# Changes to a minibinder for trafficking protein particle complex subunit 2-like protein

The target is trafficking protein particle complex subunit 2-like protein from fabids: MIVCVAVVGHQNNPLYIQSFTEADDALKLHHIVHCSLDVVDERVNNPKKSGPMLNETFLGLLYPIENYKVYGYLTNTKVKFILVTTDLDVKDADVRNFFRRFHAAYVDAVSNPFHVPGKKITSRTFAERVSTIVKSFGFSSAG

Starting binder: SNEDLRFRKIHIKVQMKMVRFMLENGASEKKVRKSLERMIEAVFRNYPEWSPSERRRFAREARREMRKAFREHRNQ

The two are predicted to dock like this:
Amino acid sequence: MIVCVAVVGHQNNPLYIQSFTEADDALKLHHIVHCSLDVVDERVNNPKKSGPMLNETFLGLLYPIENYKVYGYLTNTKVKFILVTTDLDVKDADVRNFFRRFHAAYVDAVSNPFHVPGKKITSRTFAERVSTIVKSFGFSSAG
Amino acid sequence: SNEDLRFRKIHIKVQMKMVRFMLENGASEKKVRKSLERMIEAVFRNYPEWSPSERRRFAREARREMRKAFREHRNQ
């Protein structure tokens, strides 16, 4: 189950964050997202043996924390996507599919001529697409 | 390896940010200790290739840093 998603600019400035939990848990999830930026920066600046495969890079599991898992994705423009899930059996294929769909929604949102580059994403259409992608997580996967 | 050491250090750094966050928000040391043990176990589940000695070293370092955070918080 997805509990939080975020878009973070290349200077670690938050552009979008949405939690799907009770308000008390949201503060903790926002803190977890903030902490995850340290891990993303470490992987970008010091790639492992398996390293980034492409400019648009699925970073995989960044770290497990308590009953959550944190996943990362890096766009070719160095925008970071953060996904927080429960510690349930989450398949890498489902996470990859999430980031693919999330990236498409992001591109559509920032390609809008009224969007200000580098600023927060306020598009209602983006928020609705994100909600749809989150609700469909794991249901369309037969594998 | 040097990459594994760096990776271990970043996990402990993240764990200590969570420990300090919990303390700042009024969690008891008992609750924080339980949370750290869960975080340590989660790391072991996700890095099964670590040897028993690597696991003990990681846990000792994490617990030491937590105890340091407790002392710092008590002095506030």

All structures and effects on binding are computed predictions, not measurements.

## Asparagine in place of Phe7, alanine in place of Val43

Binder Phe7, in helix 1, rests against target Lys48, while Val43, in helix 2, grazes target Pro64. The pair seems to hurt predicted binding, so the starting binder remains the current lead. Asn7 meets target Glu42, the binder shifts, and its Lys13 loses a salt bridge to target Asp38. The smaller side chains may seat it less securely.

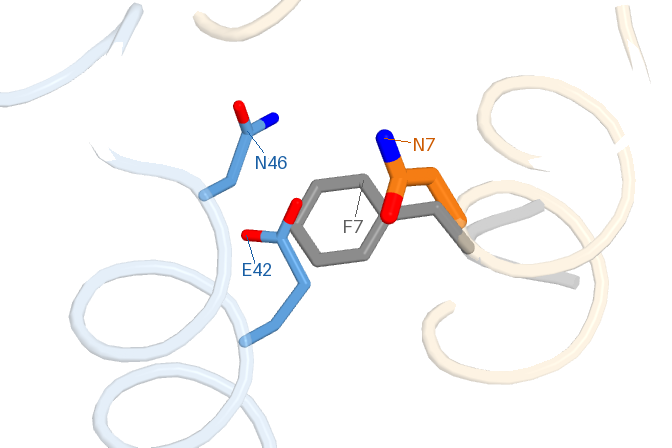
Asparagine (orange) in place of Phe7 (gray, overlaid on the new pose), with target Glu42 and Asn46 in blue. These views use one predicted model apiece and draw its polar contacts as dashes; a bond that most other predictions lack is treated as absent in the text.

## Glutamine in place of both Met22 and Asn25

In helix 1, Met22 brushes target Glu66 and Asn25 has no lasting contact. This mutant is predicted to be a stronger binder and becomes the current lead. Gln22 hydrogen-bonds to Glu66, Gln25 grazes target Leu27, and binder Met18 reaches target His31. Either change could be responsible.

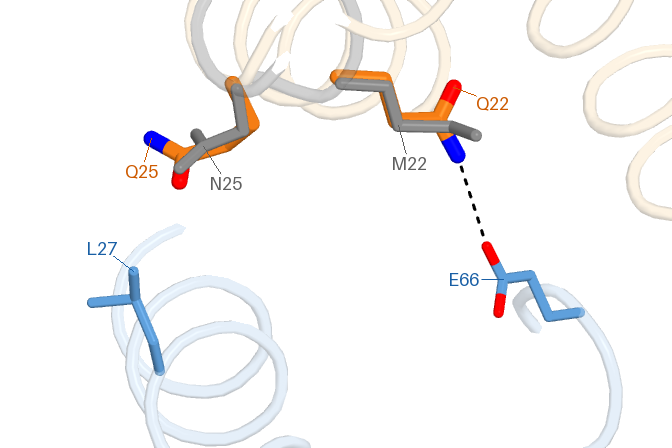
Glutamine in place of Met22 and Asn25, with target Leu27 and Glu66.

## Asparagine in place of Arg6, leucine in place of Phe21

In helix 1, Arg6 forms a salt bridge with target Glu42 and touches target Asn46, while Phe21 lies against target Leu27, Lys28 and His31. The predicted result is a large decrease in binding, and both changes are dropped. Neither replacement holds a contact, and binder Lys17 loses its backbone hydrogen bond to His31. The missing charge, ring or both probably matter.

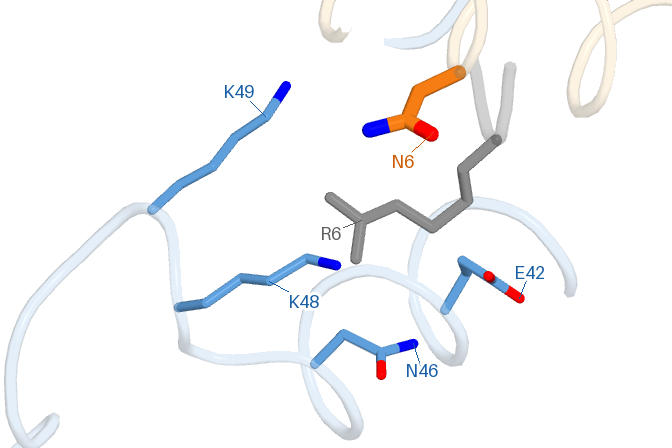
Asparagine in place of Arg6, with target Glu42, Asn46, Lys48 and Lys49.

## Lysine in place of Arg38, phenylalanine in place of His73

Neither Arg38 in helix 2 nor His73 in helix 3 steadily touches the target. The changes strengthen modelled binding and are kept. Binder Ile10 gains contact with target Glu42, but the new residues stay off the interface, leaving the cause unclear.

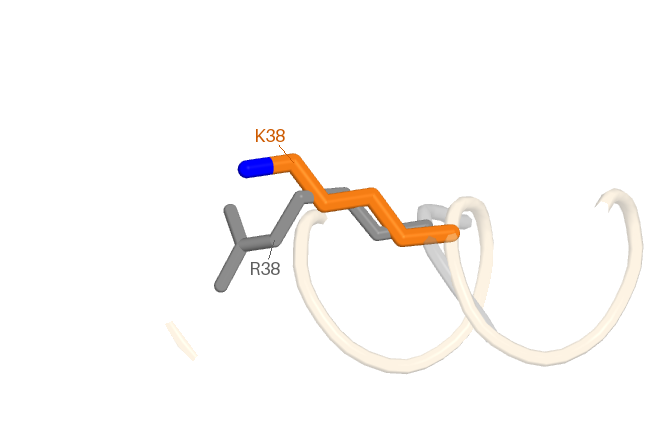
Lysine in place of Arg38.

## Glutamine in place of Glu3, glutamate in place of Arg6, tyrosine in place of Asn46

Binder Glu3 skims target Lys48, Arg6 pairs with target Glu42, and the binder's Asn46, in helix 2, sits against target Leu61 and Pro64. The mutant is expected to stick far worse than the current lead and is discarded. It cannot be placed reliably on the target. Repulsion between Glu6 and Glu42, or crowding by tyrosine, may contribute.

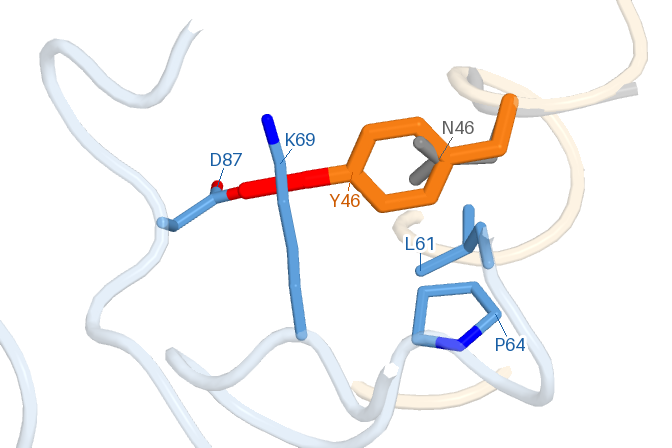
Tyrosine in place of binder Asn46, with target Leu61, Pro64, Lys69 and Asp87.

## Leucine in place of Gln22, valine in place of Ala69, isoleucine in place of Phe70

Gln22 hydrogen-bonds to target Glu66, while Ala69 and Phe70, in helix 3, lack stable target contacts. The trio seems to help predicted binding and is carried forward. Leu22 only brushes Glu66, Val69 and Ile70 remain off the interface, and binder Met18 meets target Lys28. The hydrogen bond therefore looks dispensable, though no single change can be credited.

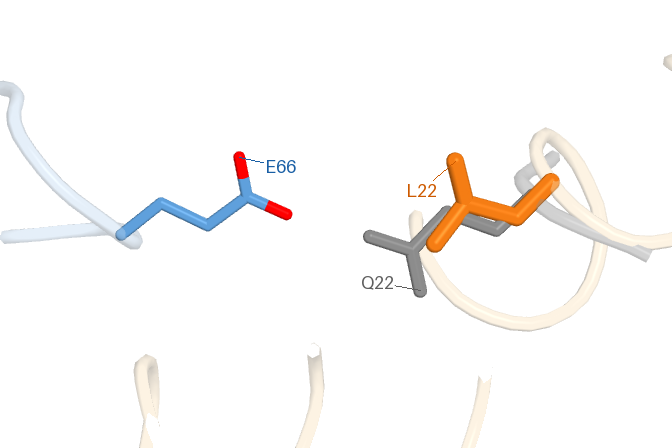
Leucine in place of Gln22, with target Glu66.

## Glutamate in place of Arg33

Arg33, in helix 2, has no regular partner on the target. The mutant is a weaker binder in the prediction and is set aside. Glu33 has no partner either, so contacts do not explain the cost of reversing this charge.

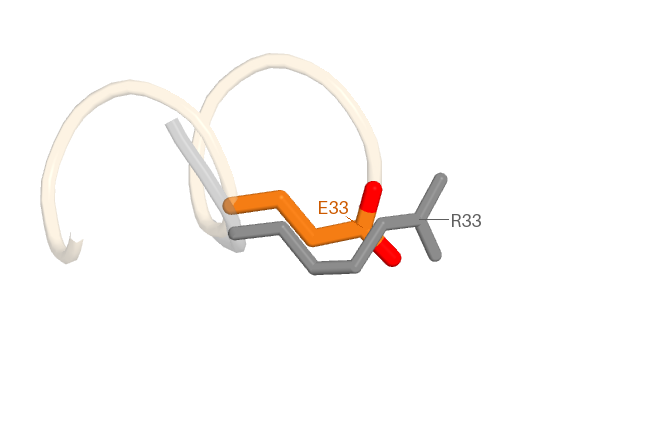
Glutamate in place of Arg33.

## Proline in place of Ile10, glutamine in place of Lys17, glycine in place of Leu22

Along helix 1, Ile10 touches target Asp38, Val39 and Glu42, and Leu22 grazes target Glu66. Lys17 contacts target His31 and Cys35 and forms a salt bridge with Asp38. Computed binding shows a large decrease, and the current lead stands. No dependable bound arrangement emerges, plausibly because proline and glycine destabilize the helix and glutamine lacks lysine's charge.

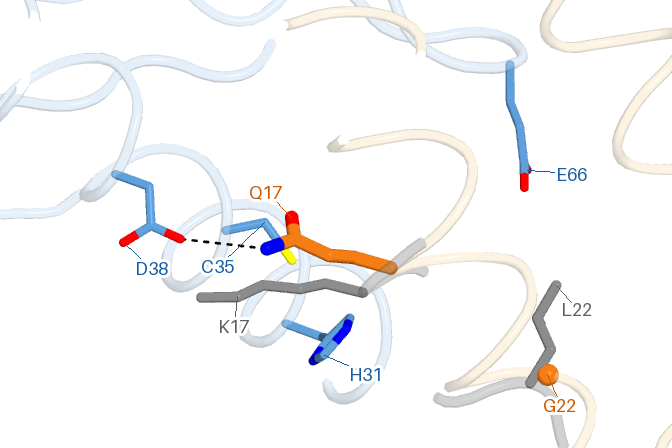
Glutamine in place of Lys17 and glycine in place of Leu22, with target His31, Cys35, Asp38 and Glu66.

## Glutamate in place of Asn46, tryptophan in place of Tyr47

Binder Asn46 touches target Leu61 and Pro64, and Tyr47, in the following loop, also touches Pro64. The pair strengthens predicted binding and joins the current lead. Glu46 keeps both contacts and adds a salt bridge to target Lys69, Trp47 covers Leu61 and Pro64, and binder Val43 settles against Pro64. Charge pairing and the broader ring on this nonpolar patch may both help.

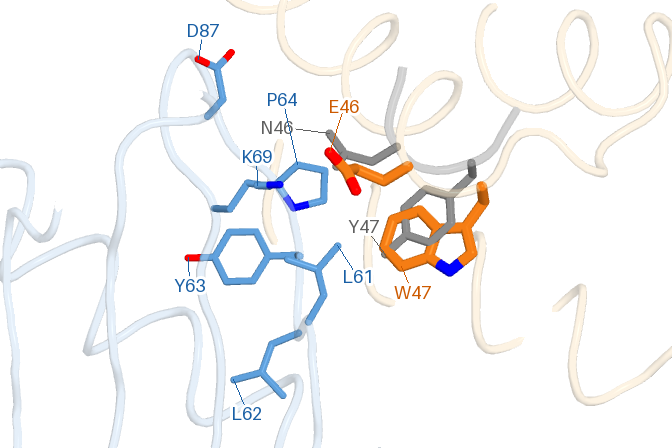
Glutamate in place of Asn46 and tryptophan in place of Tyr47, with target Leu61, Pro64, Lys69 and neighbors.

## Glutamate in place of Asp4

Asp4, early in helix 1, makes no persistent target contact. The mutant is predicted to stick better than the current lead and replaces it. Glu4 makes none either, and binder Arg6 loses its packing against target Glu42 while keeping the salt bridge. Contacts do not explain the gain, though glutamate's greater helix preference might.

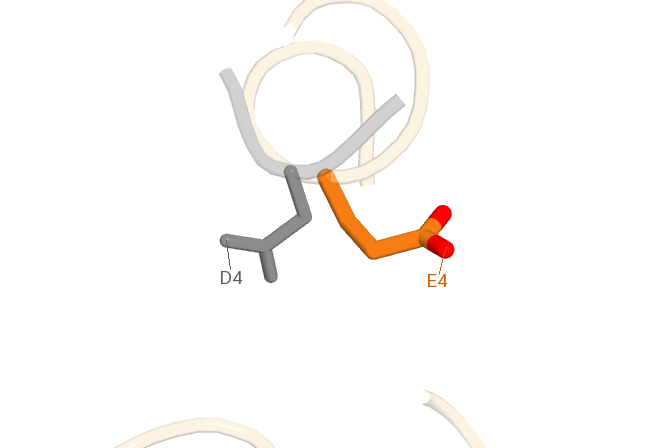
Glutamate in place of Asp4.

## Leucine in place of both Ile10 and Met18, glutamate in place of Gln25

Ile10 lies on target Asp38, Val39 and Glu42, Met18 lies on target Ile32 and Ile65, and Gln25 skims target Leu27. The changes seem to hurt modelled binding badly and are dropped. Leu10 keeps the same partners, Leu18 trades Ile32 for target Glu66, and Glu25 disengages. Binder Arg6 and Val43 also lose contacts. Branched leucine may lack methionine's reach toward Ile32, but that change is not isolated.

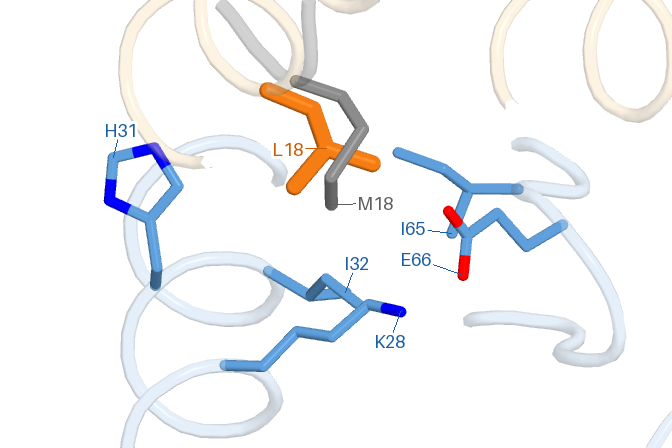
Leucine in place of Met18, with target Lys28, His31, Ile32, Ile65 and Glu66.

## Valine in place of Ile10, serine in place of Phe21, isoleucine in place of Leu22

Ile10 meets target Asp38, Val39 and Glu42, Phe21 covers target Leu27, Lys28 and His31, and Leu22 brushes target Lys28 and Glu66. Predicted to be a far weaker binder, this mutant is not kept. Val10 retains its partners, but Ser21 only grazes His31 and Ile22 loses contact. Binder Lys17 and Ser35 lose hydrogen bonds, although binder Lys13 pairs with Asp38. Losing the aromatic surface is a likely contributor.

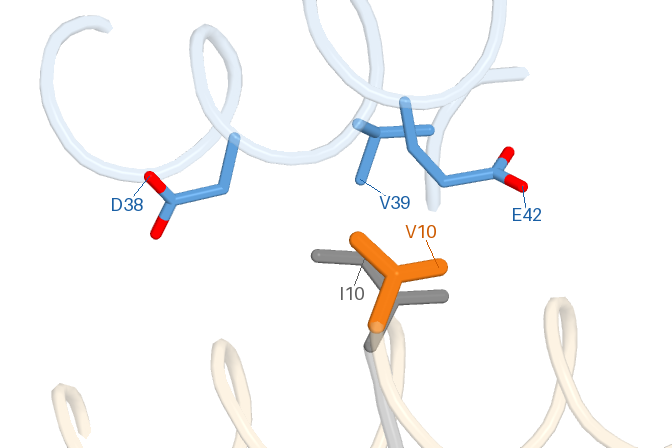
Valine in place of Ile10, with target Asp38, Val39 and Glu42.

## Arginine in place of Ser35

Ser35, in helix 2, hydrogen-bonds to target Glu66. There is essentially no difference in predicted binding, and serine stays. Arg35 forms a salt bridge with Glu66 but approaches the target's positive Lys28, so attraction and repulsion may cancel.

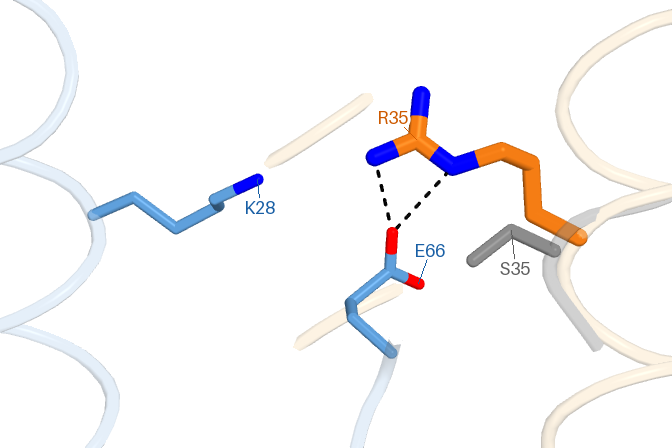
Arginine in place of Ser35, with target Lys28 and Glu66.

## Leucine in place of both Lys17 and Met39

Lys17 engages target His31, Cys35 and Asp38, while Met39, in helix 2, rests on target Ile65 and Glu66. The pair greatly weakens computed binding and is rejected. The leucines preserve these contacts except the Asp38 salt bridge, which binder Lys13 takes over, and binder Ser35 loses its hydrogen bond. Lys13 may be a poor substitute, or Leu39 may fit less well.

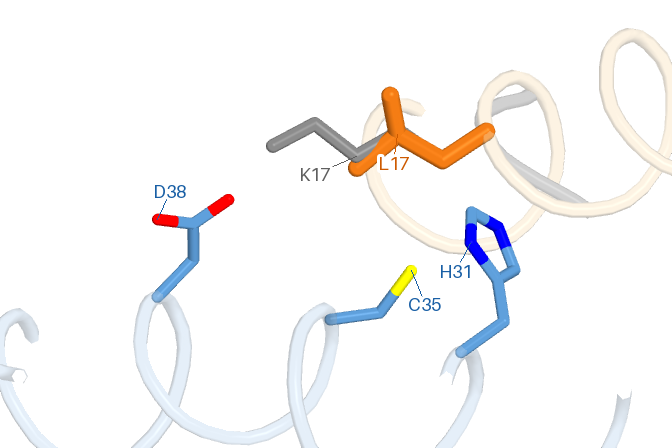
Leucine in place of Lys17, with target His31, Cys35 and Asp38.

## Tyrosine in place of both Ile10 and Lys17, aspartate in place of Glu46

Ile10 and Lys17 both contact target Asp38, and Glu46 pairs with target Lys69. The mutant is expected to stick far worse than the current lead, which stays. The binder shifts, none of the new residues holds a contact, and binder Arg6 loses its salt bridge. The rings may be too bulky, and aspartate too short.

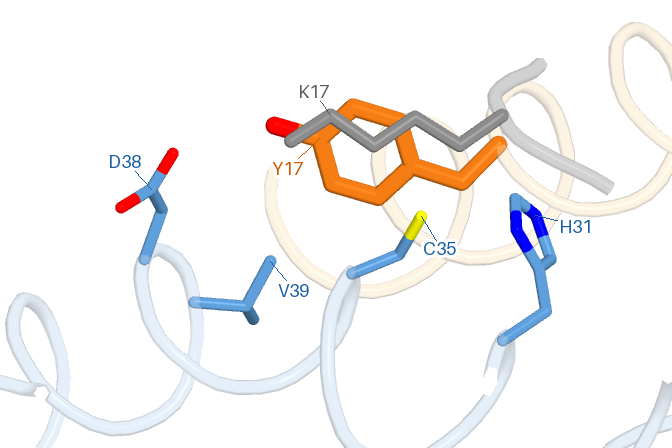
Tyrosine in place of Lys17, with target His31, Cys35, Asp38 and Val39.

## Alanine in place of Ile10, histidine in place of Phe21

Ile10 sits against target Asp38, Val39 and Glu42, and Phe21 against target Leu27, Lys28 and His31. Predicted binding decreases sharply, and neither change is kept. The binder's placement becomes uncertain, possibly because helix 1 loses hydrophobic surface at two separate anchors.

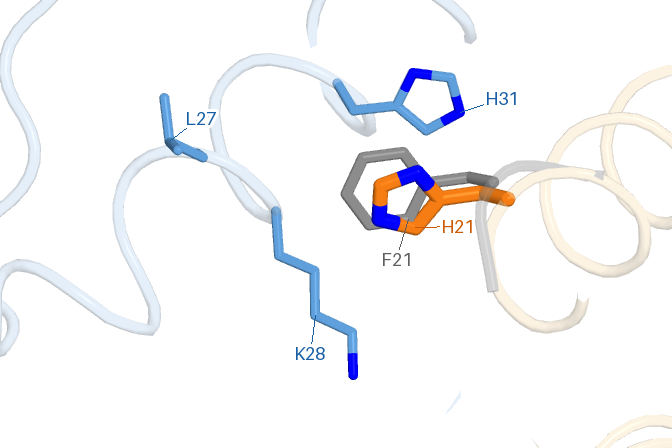
Histidine in place of Phe21, with target Leu27, Lys28 and His31.

## The resulting binder

The best design is the mutant that introduces glutamate in place of Asp4. It also carries Leu22, Gln25, Lys38, Glu46, Trp47, Val69, Ile70 and Phe73, and is predicted to bind far better than the starting binder.

Final sequence: SNEELRFRKIHIKVQMKMVRFLLEQGASEKKVRKSLEKMIEAVFREWPEWSPSERRRFAREARREMRKVIREFRNQ

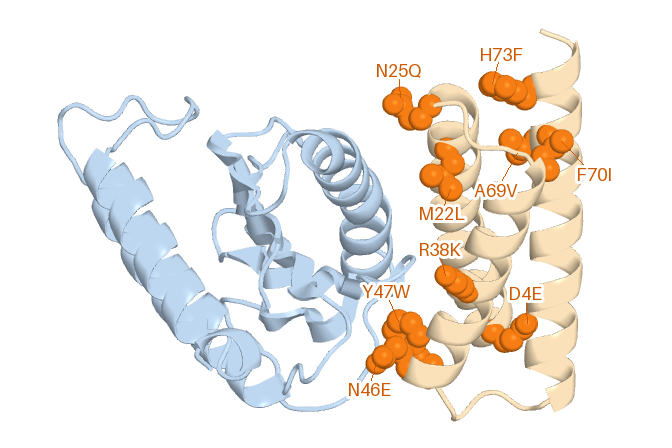
The final complex, with the target pale blue, the binder pale orange and changed side chains as orange spheres.

## What this target wants from a binder

Along binder helix 1, the predictions favor positive side chains at positions 6 and 17, facing target Glu42 and Asp38. They also favor isoleucine at 10 against target Val39, flexible methionine at 18 against target Ile32 and Ile65, and phenylalanine at 21 over target Leu27, Lys28 and His31. Binder His11 and Val14, never varied, contact target Tyr63.

In helix 2 and the following loop, the predictions favor glutamate at 46 for target Lys69, together with tryptophan at 47 over target Leu61 and Pro64. Binder Met39, Ala42 and Val43 supply further nonpolar packing, and either serine or arginine at 35 can engage target Glu66.

Mutants that strip the charge from binder position 6 or 17, replace Phe21, or put helix breakers or bulky rings into the middle of helix 1 are all predicted to bind far worse. These changes always come in combinations, so their individual costs remain uncertain.